# A nanobody against a YqcC-like domain, mutation by mutation

We start with a nanobody whose three binding loops, the CDRs, rest against a largely helical surface of a YqcC-like domain-containing protein. Every structure and effect on binding here is a computed estimate, and nothing is measured.

The target: MNTENQVRQILEDIEQAMRDEKLWHATPPEAEAFESKEPFSVDTMSAEQWLQWVLVPRMYALLEAQAPLPTRFAITPYFEVAMPEALRLLSQLQRLDDLLNIED

The starting nanobody: QVQLVQSGGGLVQAGGSLRLSCAASVRNSLIYLLGWYRQAPGKQRELVADISISGGTNYADSGKGRFTISRDNAKNTVYLQMNRLKPEDTAVYYCHAFVASSSNPDAWGQGTQVTVSS

Computed backbone of the complex, before any changes:
Amino acid sequence: MNTENQVRQILEDIEQAMRDEKLWHATPPEAEAFESKEPFSVDTMSAEQWLQWVLVPRMYALLEAQAPLPTRFAITPYFEVAMPEALRLLSQLQRLDDLLNIED
Amino acid sequence: QVQLVQSGGGLVQAGGSLRLSCAASVRNSLIYLLGWYRQAPGKQRELVADISISGGTNYADSGKGRFTISRDNAKNTVYLQMNRLKPEDTAVYYCHAFVASSSNPDAWGQGTQVTVSS
Repeated sequence: MNTENQVRQILEDIEQAMRDEKLWHATPPEAEAFESKEPFSVDTMSAEQWLQWVLVPRMYALLEAQAPLPTRFAITPYFEVAMPEALRLLSQLQRLDDLLNIED
Repeated sequence: QVQLVQSGGGLVQAGGSLRLSCAASVRNSLIYLLGWYRQAPGKQRELVADISISGGTNYADSGKGRFTISRDNAKNTVYLQMNRLKPEDTAVYYCHAFVASSSNPDAWGQGTQVTVSS
């Protein structure tokens, strides 16, 4: 399985984990929330909002455009602090970090 | 640059069915979420149902069990099948898309009147 297909599968698994752990929301944040310049939009979004409405859509957009996926990718530590009990989600986030965090 | 064009709707007697369609015209954009909202006179626009790019669905309680949302990703088209319609379902129905990586991520259709007579 190539990297793009693995990322697609992980994104689907992230959505399912978020739904199962009641972290998936029906409505997006207000438009102003998307103007944040802070890492993880910490000033305007919760961790689950950023994941659902910023990261996941961004990854799908990169895949659709056949654009380079990010390297040096490590988001799991943020979520380990924000939601330590979300074990299924954290497992999927670690899969994504491992896949995209290219050594060297 | 997403444009949403709706079809379907109209007048139906209580107990009847309607199918709404919404086709998205996209240029170099990903439609992350597609859905339907409705607005009755004097009320705020409310979610009816949405469907994610992976096929996950969410339904508002008002239509749960009677309404079914589906999408055809190849055609960028979303459908709402509405069964056992009630006069309370009378509203203007709007197609909605959340477009990834956009400074204005929300796109809306023109609205389709649904009128359910008793």

Numbering runs sequentially along each chain, without an antibody scheme. In CDR1, Leu30 lies against the target's Tyr60, Ala61 and Glu64. Tyr32 hydrogen-bonds to the backbone of target Gln52 and covers Trp53, Val56, Pro57 and Tyr60, while Leu33 also meets Trp53.

CDR2 is more polar. Ser52 and Ser54 hydrogen-bond to target Glu15, the backbone of Gly56 and Thr57 bonds to target Arg19, and Ile53 leans on Tyr60. In CDR3, Phe98 sits among the target's Pro28, Phe34 and Trp53, and Ala100 touches Pro57.

Each candidate is built on the best design so far, the incumbent, and compared with it. Mutations always refer to the nanobody.

## Leu33Ile/Ser54Gly/Phe98Ser

These mutations, one in each CDR, are predicted to improve binding. Branched Ile33 keeps target Trp53 and also reaches Trp24. Gly54 gives up the hydrogen bond to target Glu15, and Ser98 retains only Trp53 from the old aromatic cluster. Elsewhere, the nanobody's Pro105 and Asp106 settle against target Ala31 and Pro28, while Tyr32 loses Tyr60. With gains and losses so mixed, no single mutation earns the credit. This becomes the incumbent.

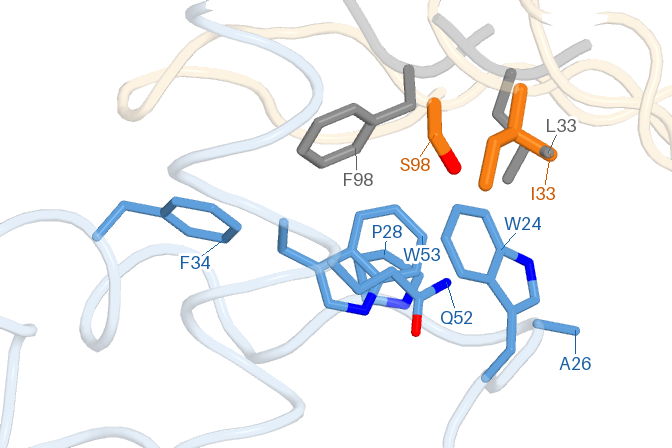
Phe98Ser and Leu33Ile near target Trp24, Pro28, Phe34 and Trp53, with old side chains gray, new ones orange and target residues blue. Dashes in these pictures mark polar contacts in a single prediction; the text follows the consensus of the predictions, so the two can differ.

## Gly56Arg/Ser98Phe/Ala100Val

This candidate underperforms badly in silico. In the incumbent, Gly56 bonds through its backbone to target Arg19, Ser98 touches Trp53 and Ala100 grazes Pro57. All three side chains grow, but the complex has no reliable placement, so contacts cannot explain the result. The incumbent stays.

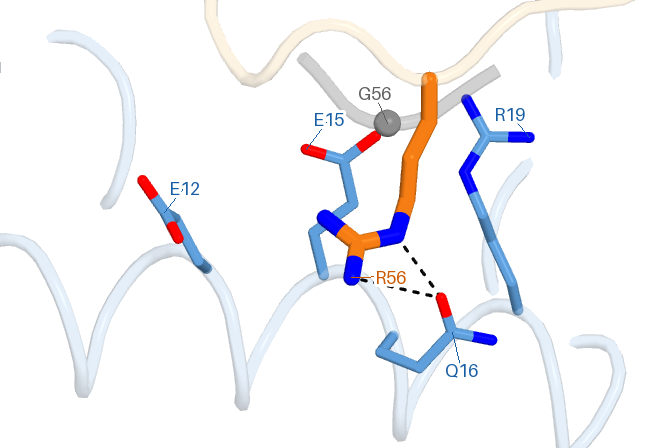
Gly56Arg beside target Glu12, Glu15, Gln16 and Arg19.

## Ile33Ser/Ile53Phe/Asn58Asp

The modelled interface deteriorates sharply, leaving no trustworthy arrangement. Serine probably offers the target's Trp24 and Trp53 too little nonpolar surface, and phenylalanine may be bulky for Ile53's place against Tyr60. Asn58, in CDR2, only brushes target Arg19, and a complementary charge there does not rescue the set.

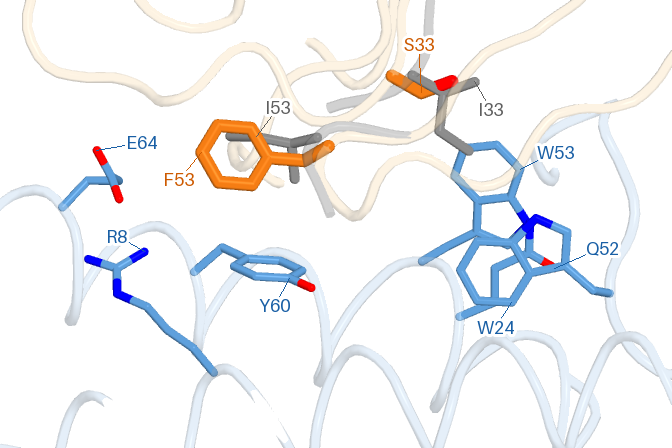
Ile53Phe and Ile33Ser with target Trp24, Trp53 and Tyr60.

## Gly56Ser/His96Tyr/Asp106Lys

Here we expect a much weaker binder, and its position on the target is uncertain. Serine is a small addition beside target Arg19. The CDR3 changes are larger: His96, at the fringe of target Pro28, grows, and Asp106, resting on that proline, reverses charge. Either could disturb the loop, though we cannot separate them.

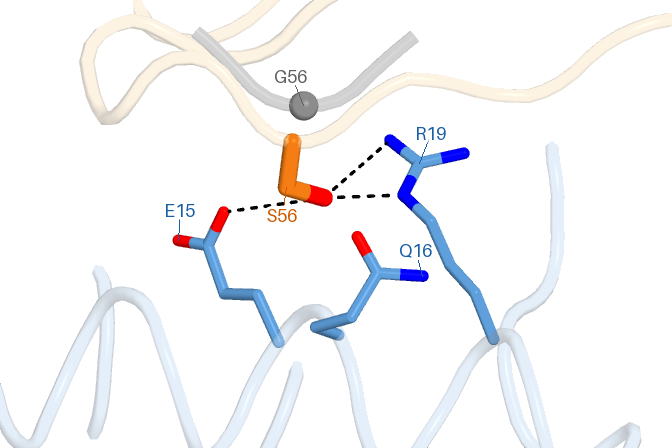
Gly56Ser next to target Glu15, Gln16 and Arg19.

## Tyr32Met/Ser52Arg/Gly56Val

This trio is predicted to be severely damaging, and no dependable complex emerges. Methionine lacks both the ring that Tyr32 spreads over target Trp53, Val56 and Pro57 and the hydroxyl suited to the Gln52 backbone. In CDR2, Val56 adds bulk near target Arg19, and arginine may be too long to replace Ser52's close hydrogen bond to Glu15.

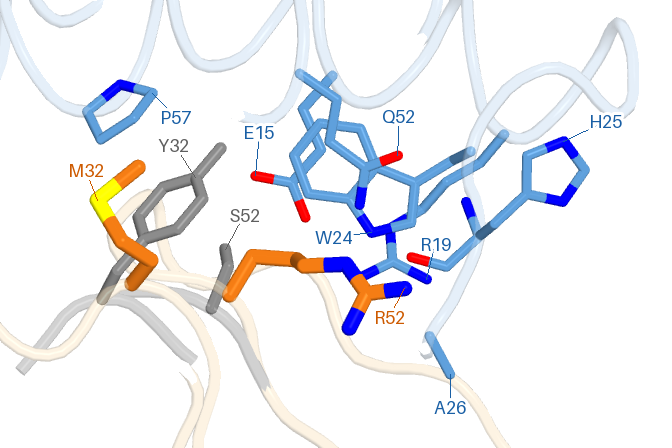
Tyr32Met and Ser52Arg laid onto the incumbent's pose, near target Glu15, Arg19, Trp24, Gln52 and Pro57.

## Ile33Leu/Gly54Ser/Asp106Arg

Binding is predicted to suffer greatly. We have no credible new contacts, but Leu33 and Ser54 are the starting residues, which originally met target Trp53 and Glu15. Suspicion therefore falls on Arg106, another charge reversal beside target Pro28, although the restored residues might also combine poorly with Ser98.

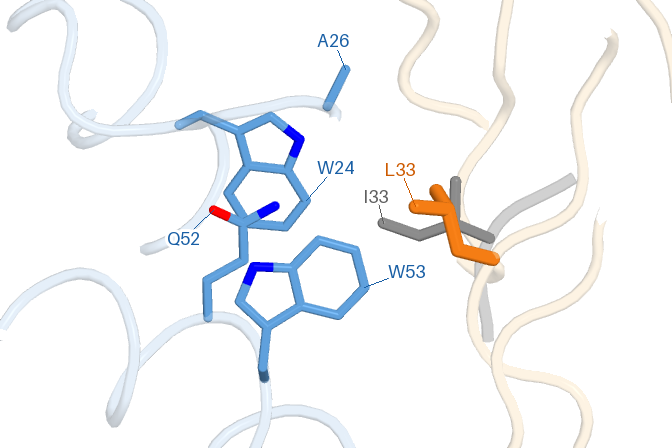
Ile33Leu among target Trp24, Ala26, Gln52 and Trp53.

## Ile33Met/Asp50Met/Ile53Phe

In silico, this candidate falls far behind, without a settled binding mode. The incumbent's Asp50, in CDR2, forms a salt bridge with target Arg19, which neutral methionine cannot do. Both isoleucines also go, and their compact branched shapes may suit the target's Trp24, Trp53 and Tyr60 better than a flexible chain or another ring.

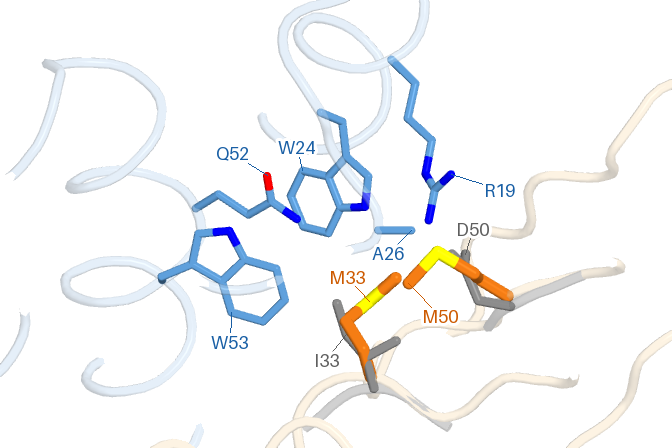
Ile33Met and Asp50Met laid onto the incumbent's pose, with target Arg19, Trp24 and Trp53.

## Ser98Phe/Ala100Val/Asp106Glu

With these CDR3 mutations, the modelled interface improves. Phe98 again fills the space among target Pro28, Phe34 and Trp53, and Val100 rests properly on Pro57, which alanine only grazed. Burying more nonpolar surface is a plausible reason for the gain. Glu106 keeps the negative charge but loosens on Pro28. The nanobody's Pro105 leaves target Ala31, while the Gly56 backbone gains a bond to Glu15.

Notice that Phe98 and Val100 fared badly earlier, alongside Arg56 and Asp106, so context matters. We carry all three mutations forward.

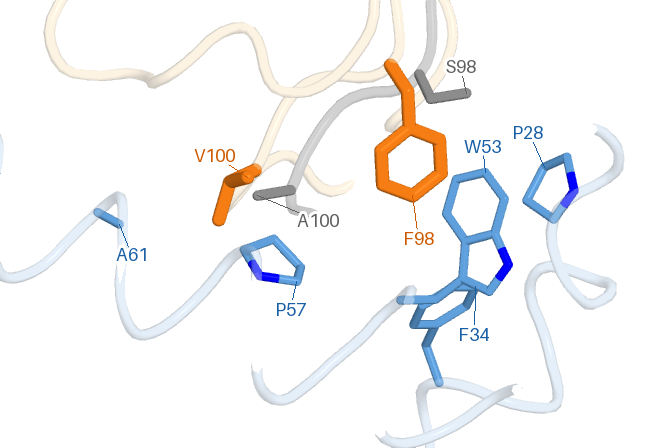
Ser98Phe and Ala100Val against target Pro28, Phe34, Trp53 and Pro57.

## Gly56Trp/Val100Gly

The pair is predicted to impair binding heavily, and the docking becomes unreliable. Gly100 removes the side chain covering target Pro57 and may loosen CDR3. Tryptophan brings a large, rigid ring to the polar spot where Gly56 bonds to target Glu15 and Arg19. Either could be responsible.

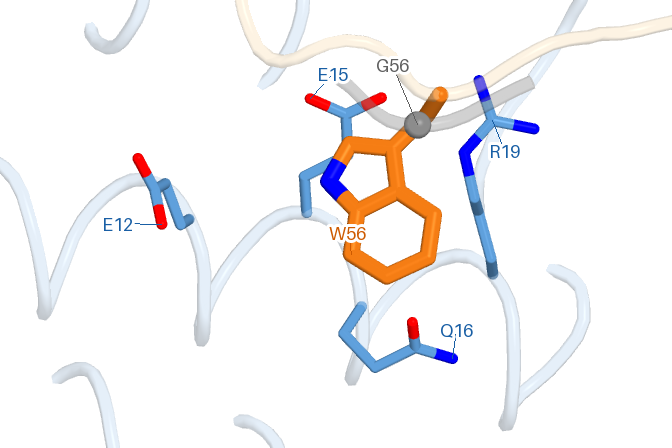
Gly56Trp near target Glu12, Glu15, Gln16 and Arg19.

## Tyr32Val/Gly54Lys/Thr57Glu

A far weaker binder is expected, with no clear seat on the target. Valine cannot span Tyr32's patch or reproduce its bond to the Gln52 backbone. Lys54 near target Glu12 and Glu15 looks complementary, as does Glu57 where threonine's backbone meets Arg19, yet those charges do not save the candidate.

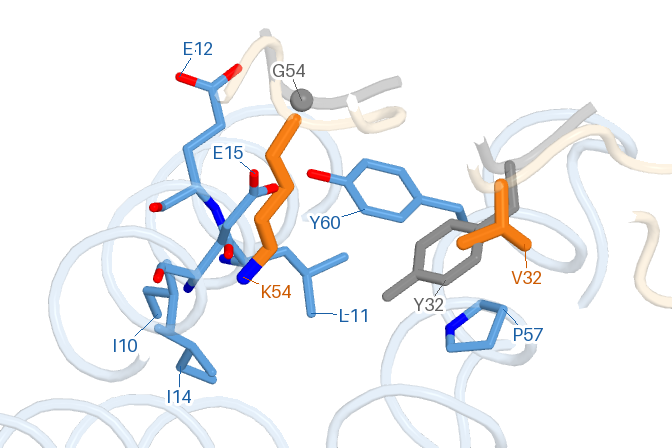
Tyr32Val and Gly54Lys laid onto the incumbent's pose, with target Glu12, Glu15, Pro57 and Tyr60.

## Leu30Val/Gly56Leu

This candidate underperforms in silico, though it still docks. The shorter Val30 keeps target Ala61 and Glu64 but loses Tyr60. Leu56 lies along target Glu15, Gln16 and Arg19, replacing glycine's backbone hydrogen bonds with nonpolar contact. So a side chain fits here, but leucine seems a poor match for these polar neighbours. Val100 picks up target Ala61, which is not enough to displace the incumbent.

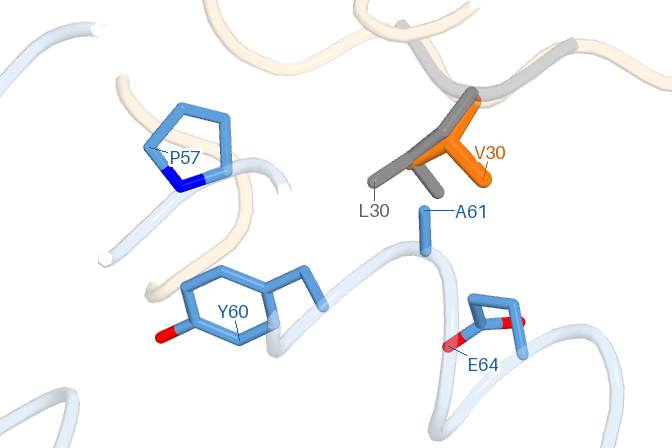
Leu30Val beside target Pro57, Tyr60, Ala61 and Glu64.

## Ile33Val/Phe98Trp

Both together are predicted to be tolerated, with essentially no change. Val33 holds target Trp53 as isoleucine does, and Trp98 meets the same Pro28, Phe34 and Trp53 as phenylalanine. Keeping a branched residue at one site and an aromatic at the other apparently preserves the fit. Without a gain, the incumbent remains.

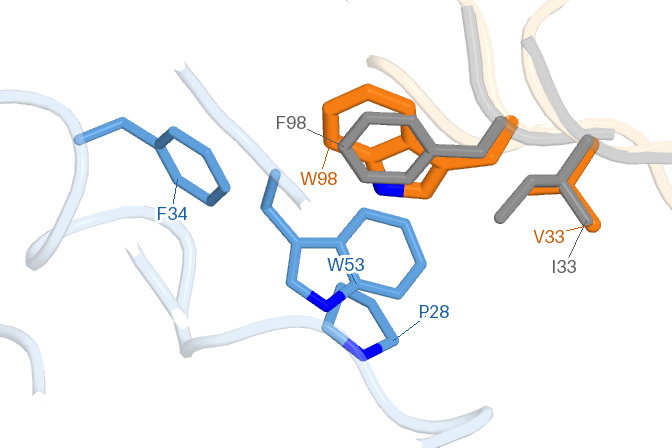
Phe98Trp and Ile33Val with target Pro28, Phe34 and Trp53.

## Ser52Arg/Asn58Asp/Phe98Tyr

These mutations are predicted to do major damage, and the complex is poorly defined. Ser52's hydrogen bond to target Glu15 is again traded for a long cation, and Asp58 adds charge at the margin near Arg19 and Ala26. Tyr98 adds a hydroxyl near target Phe34 and Trp53, but since tryptophan fits there, size alone is an unlikely explanation.

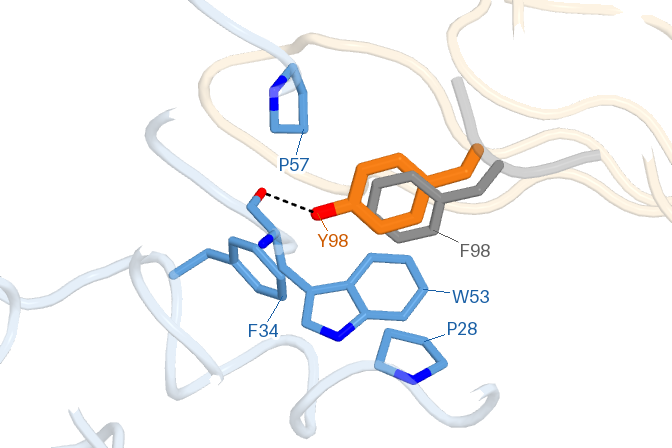
Phe98Tyr among target Pro28, Phe34, Trp53 and Pro57.

## Leu30Phe/Tyr32Arg/Asp50Ala

The modelled interface deteriorates so far that no placement is convincing. Arg32 puts a charge where tyrosine covers the target's largely nonpolar Trp53, Val56 and Pro57, making it a natural suspect. Phe30 also adds bulk by target Tyr60, and Ala50 removes an acid that now merely skims Ala26.

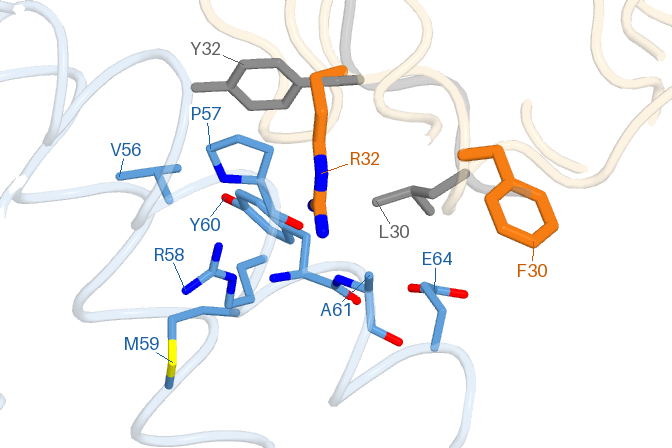
Tyr32Arg and Leu30Phe laid onto the incumbent's pose, near target Val56, Pro57, Tyr60 and Glu64.

## Asp50Asn/Gly54Pro/Phe98Leu

We see a large predicted loss of binding, with the geometry unresolved. Asp50 and Gly54 make only slight contact with the target, so their replacements may act through the shape of CDR2, especially the backbone-restricting proline. Leu98 stays hydrophobic but offers no ring to target Phe34 and Trp53.

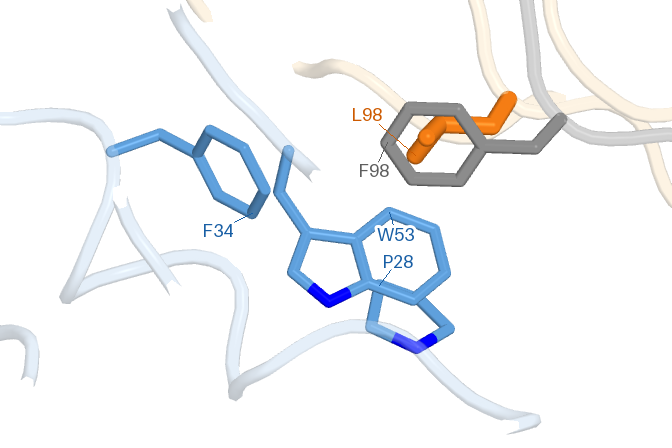
Phe98Leu facing target Pro28, Phe34 and Trp53.

## Ile33Leu/Asp50Trp/Val100Arg

This set underperforms by a wide margin in silico and yields no believable complex. Leu33 is the starting residue beside target Trp53, so the other changes look more suspect. Trp50 brings considerable bulk near target Ala26, and Arg100 replaces a compact nonpolar contact on Pro57 with a long, charged chain.

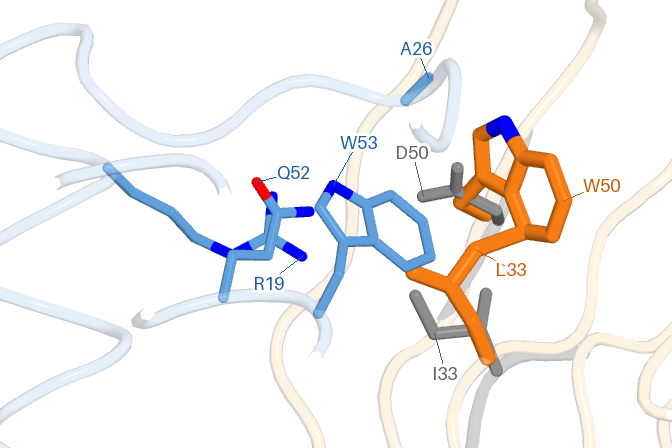
Ile33Leu and Asp50Trp laid onto the incumbent's pose, with target Arg19, Ala26, Gln52 and Trp53.

## Leu30Val/Gly54His/Glu106Trp

This is expected to be a much weaker binder, with no firm orientation. Val30 previously lost target Tyr60 while still docking, which points toward the other mutations. His54 introduces a ring near target Glu12 and Glu15, and Trp106 removes the acid beside Pro28. We cannot apportion the damage.

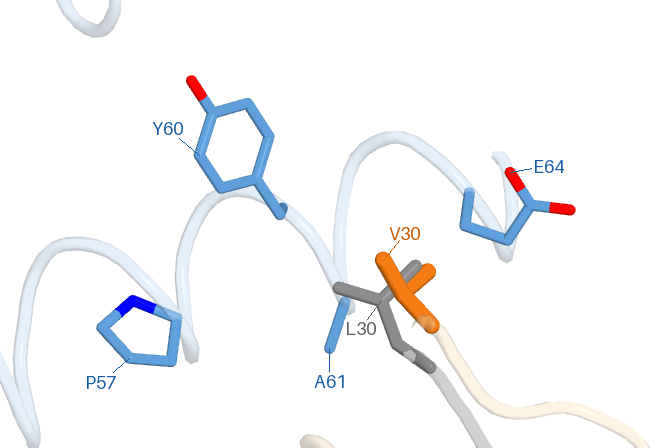
Leu30Val with target Pro57, Tyr60, Ala61 and Glu64.

## Gly54Thr/Gly56Arg

These CDR2 mutations are predicted to be strongly advantageous. Where Gly54 hardly reached the target, Thr54 rests against Glu12 and Glu15 and hydrogen-bonds to Glu15. Arg56 gives up glycine's backbone bonds but stretches along target Glu15, Gln16 and Arg19, hydrogen-bonding to Gln16 and forming a salt bridge with Glu12. Like leucine it covers the helix, but its charged tip also finds partners. In CDR3, Pro105 gains target Phe34 and Glu106 closes onto Pro28.

The earlier Arg56 candidate differs from this one only in having Gly54 and Asp106. Arginine therefore seems to need Thr54, Glu106 or both. This candidate becomes the incumbent.

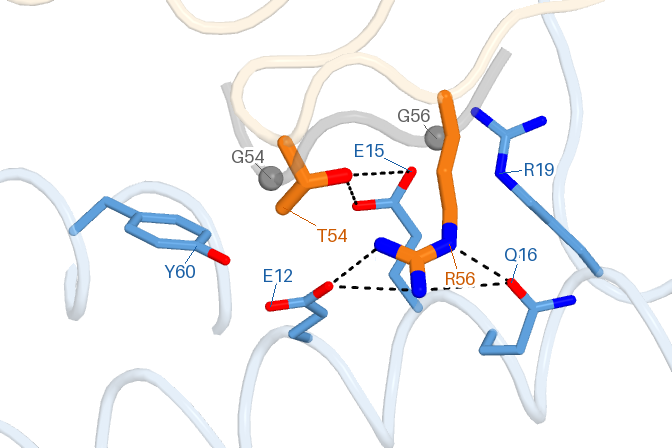
Gly56Arg and Gly54Thr against target Glu12, Glu15, Gln16 and Arg19.

## Leu33Ile/Ser54Thr/Gly56Arg/Ala100Val/Asp106Glu

These are the net mutations in the best design overall. It is predicted to bind far better than the start, and its modelled interface is well defined.

Its sequence: QVQLVQSGGGLVQAGGSLRLSCAASVRNSLIYILGWYRQAPGKQRELVADISITGRTNYADSGKGRFTISRDNAKNTVYLQMNRLKPEDTAVYYCHAFVVSSSNPEAWGQGTQVTVSS

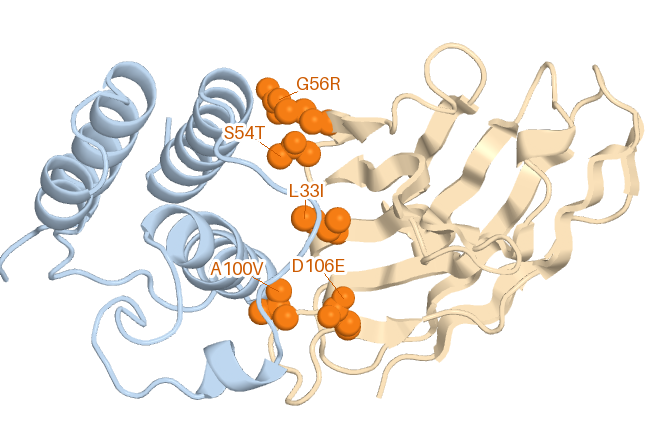
The whole final complex, with the target pale blue, the nanobody pale orange and side chains that differ from the start as orange spheres.

So what does this target want? On its nonpolar face, the predictions favor Tyr32 spread over Trp53, Val56, Pro57 and Tyr60, with a hydrogen bond to the Gln52 backbone. Around it, they favor Leu30 and Ile53 against target Tyr60, isoleucine or valine at nanobody position 33 against Trp53, and Val100 on Pro57. At position 98, phenylalanine or tryptophan suits the target's Pro28, Phe34 and Trp53, although serine works in one setting.

On the polar helix, the predictions favor small hydroxyl residues, Ser52 and Thr54, facing target Glu15, together with Arg56 reaching Glu12 and Gln16. They also favor keeping the nanobody's acids at 50 and 106, though the final contacts do not explain why.

The changes to avoid, on these predictions, are replacing Tyr32, putting arginine at 52 or 100, phenylalanine at 53, a ring at 54, or a hydrophobic side chain at 56. Each appears only in combination, so these warnings are inferences, and as Arg56 shows, a residue that accompanies a predicted loss can look very different with other neighbours.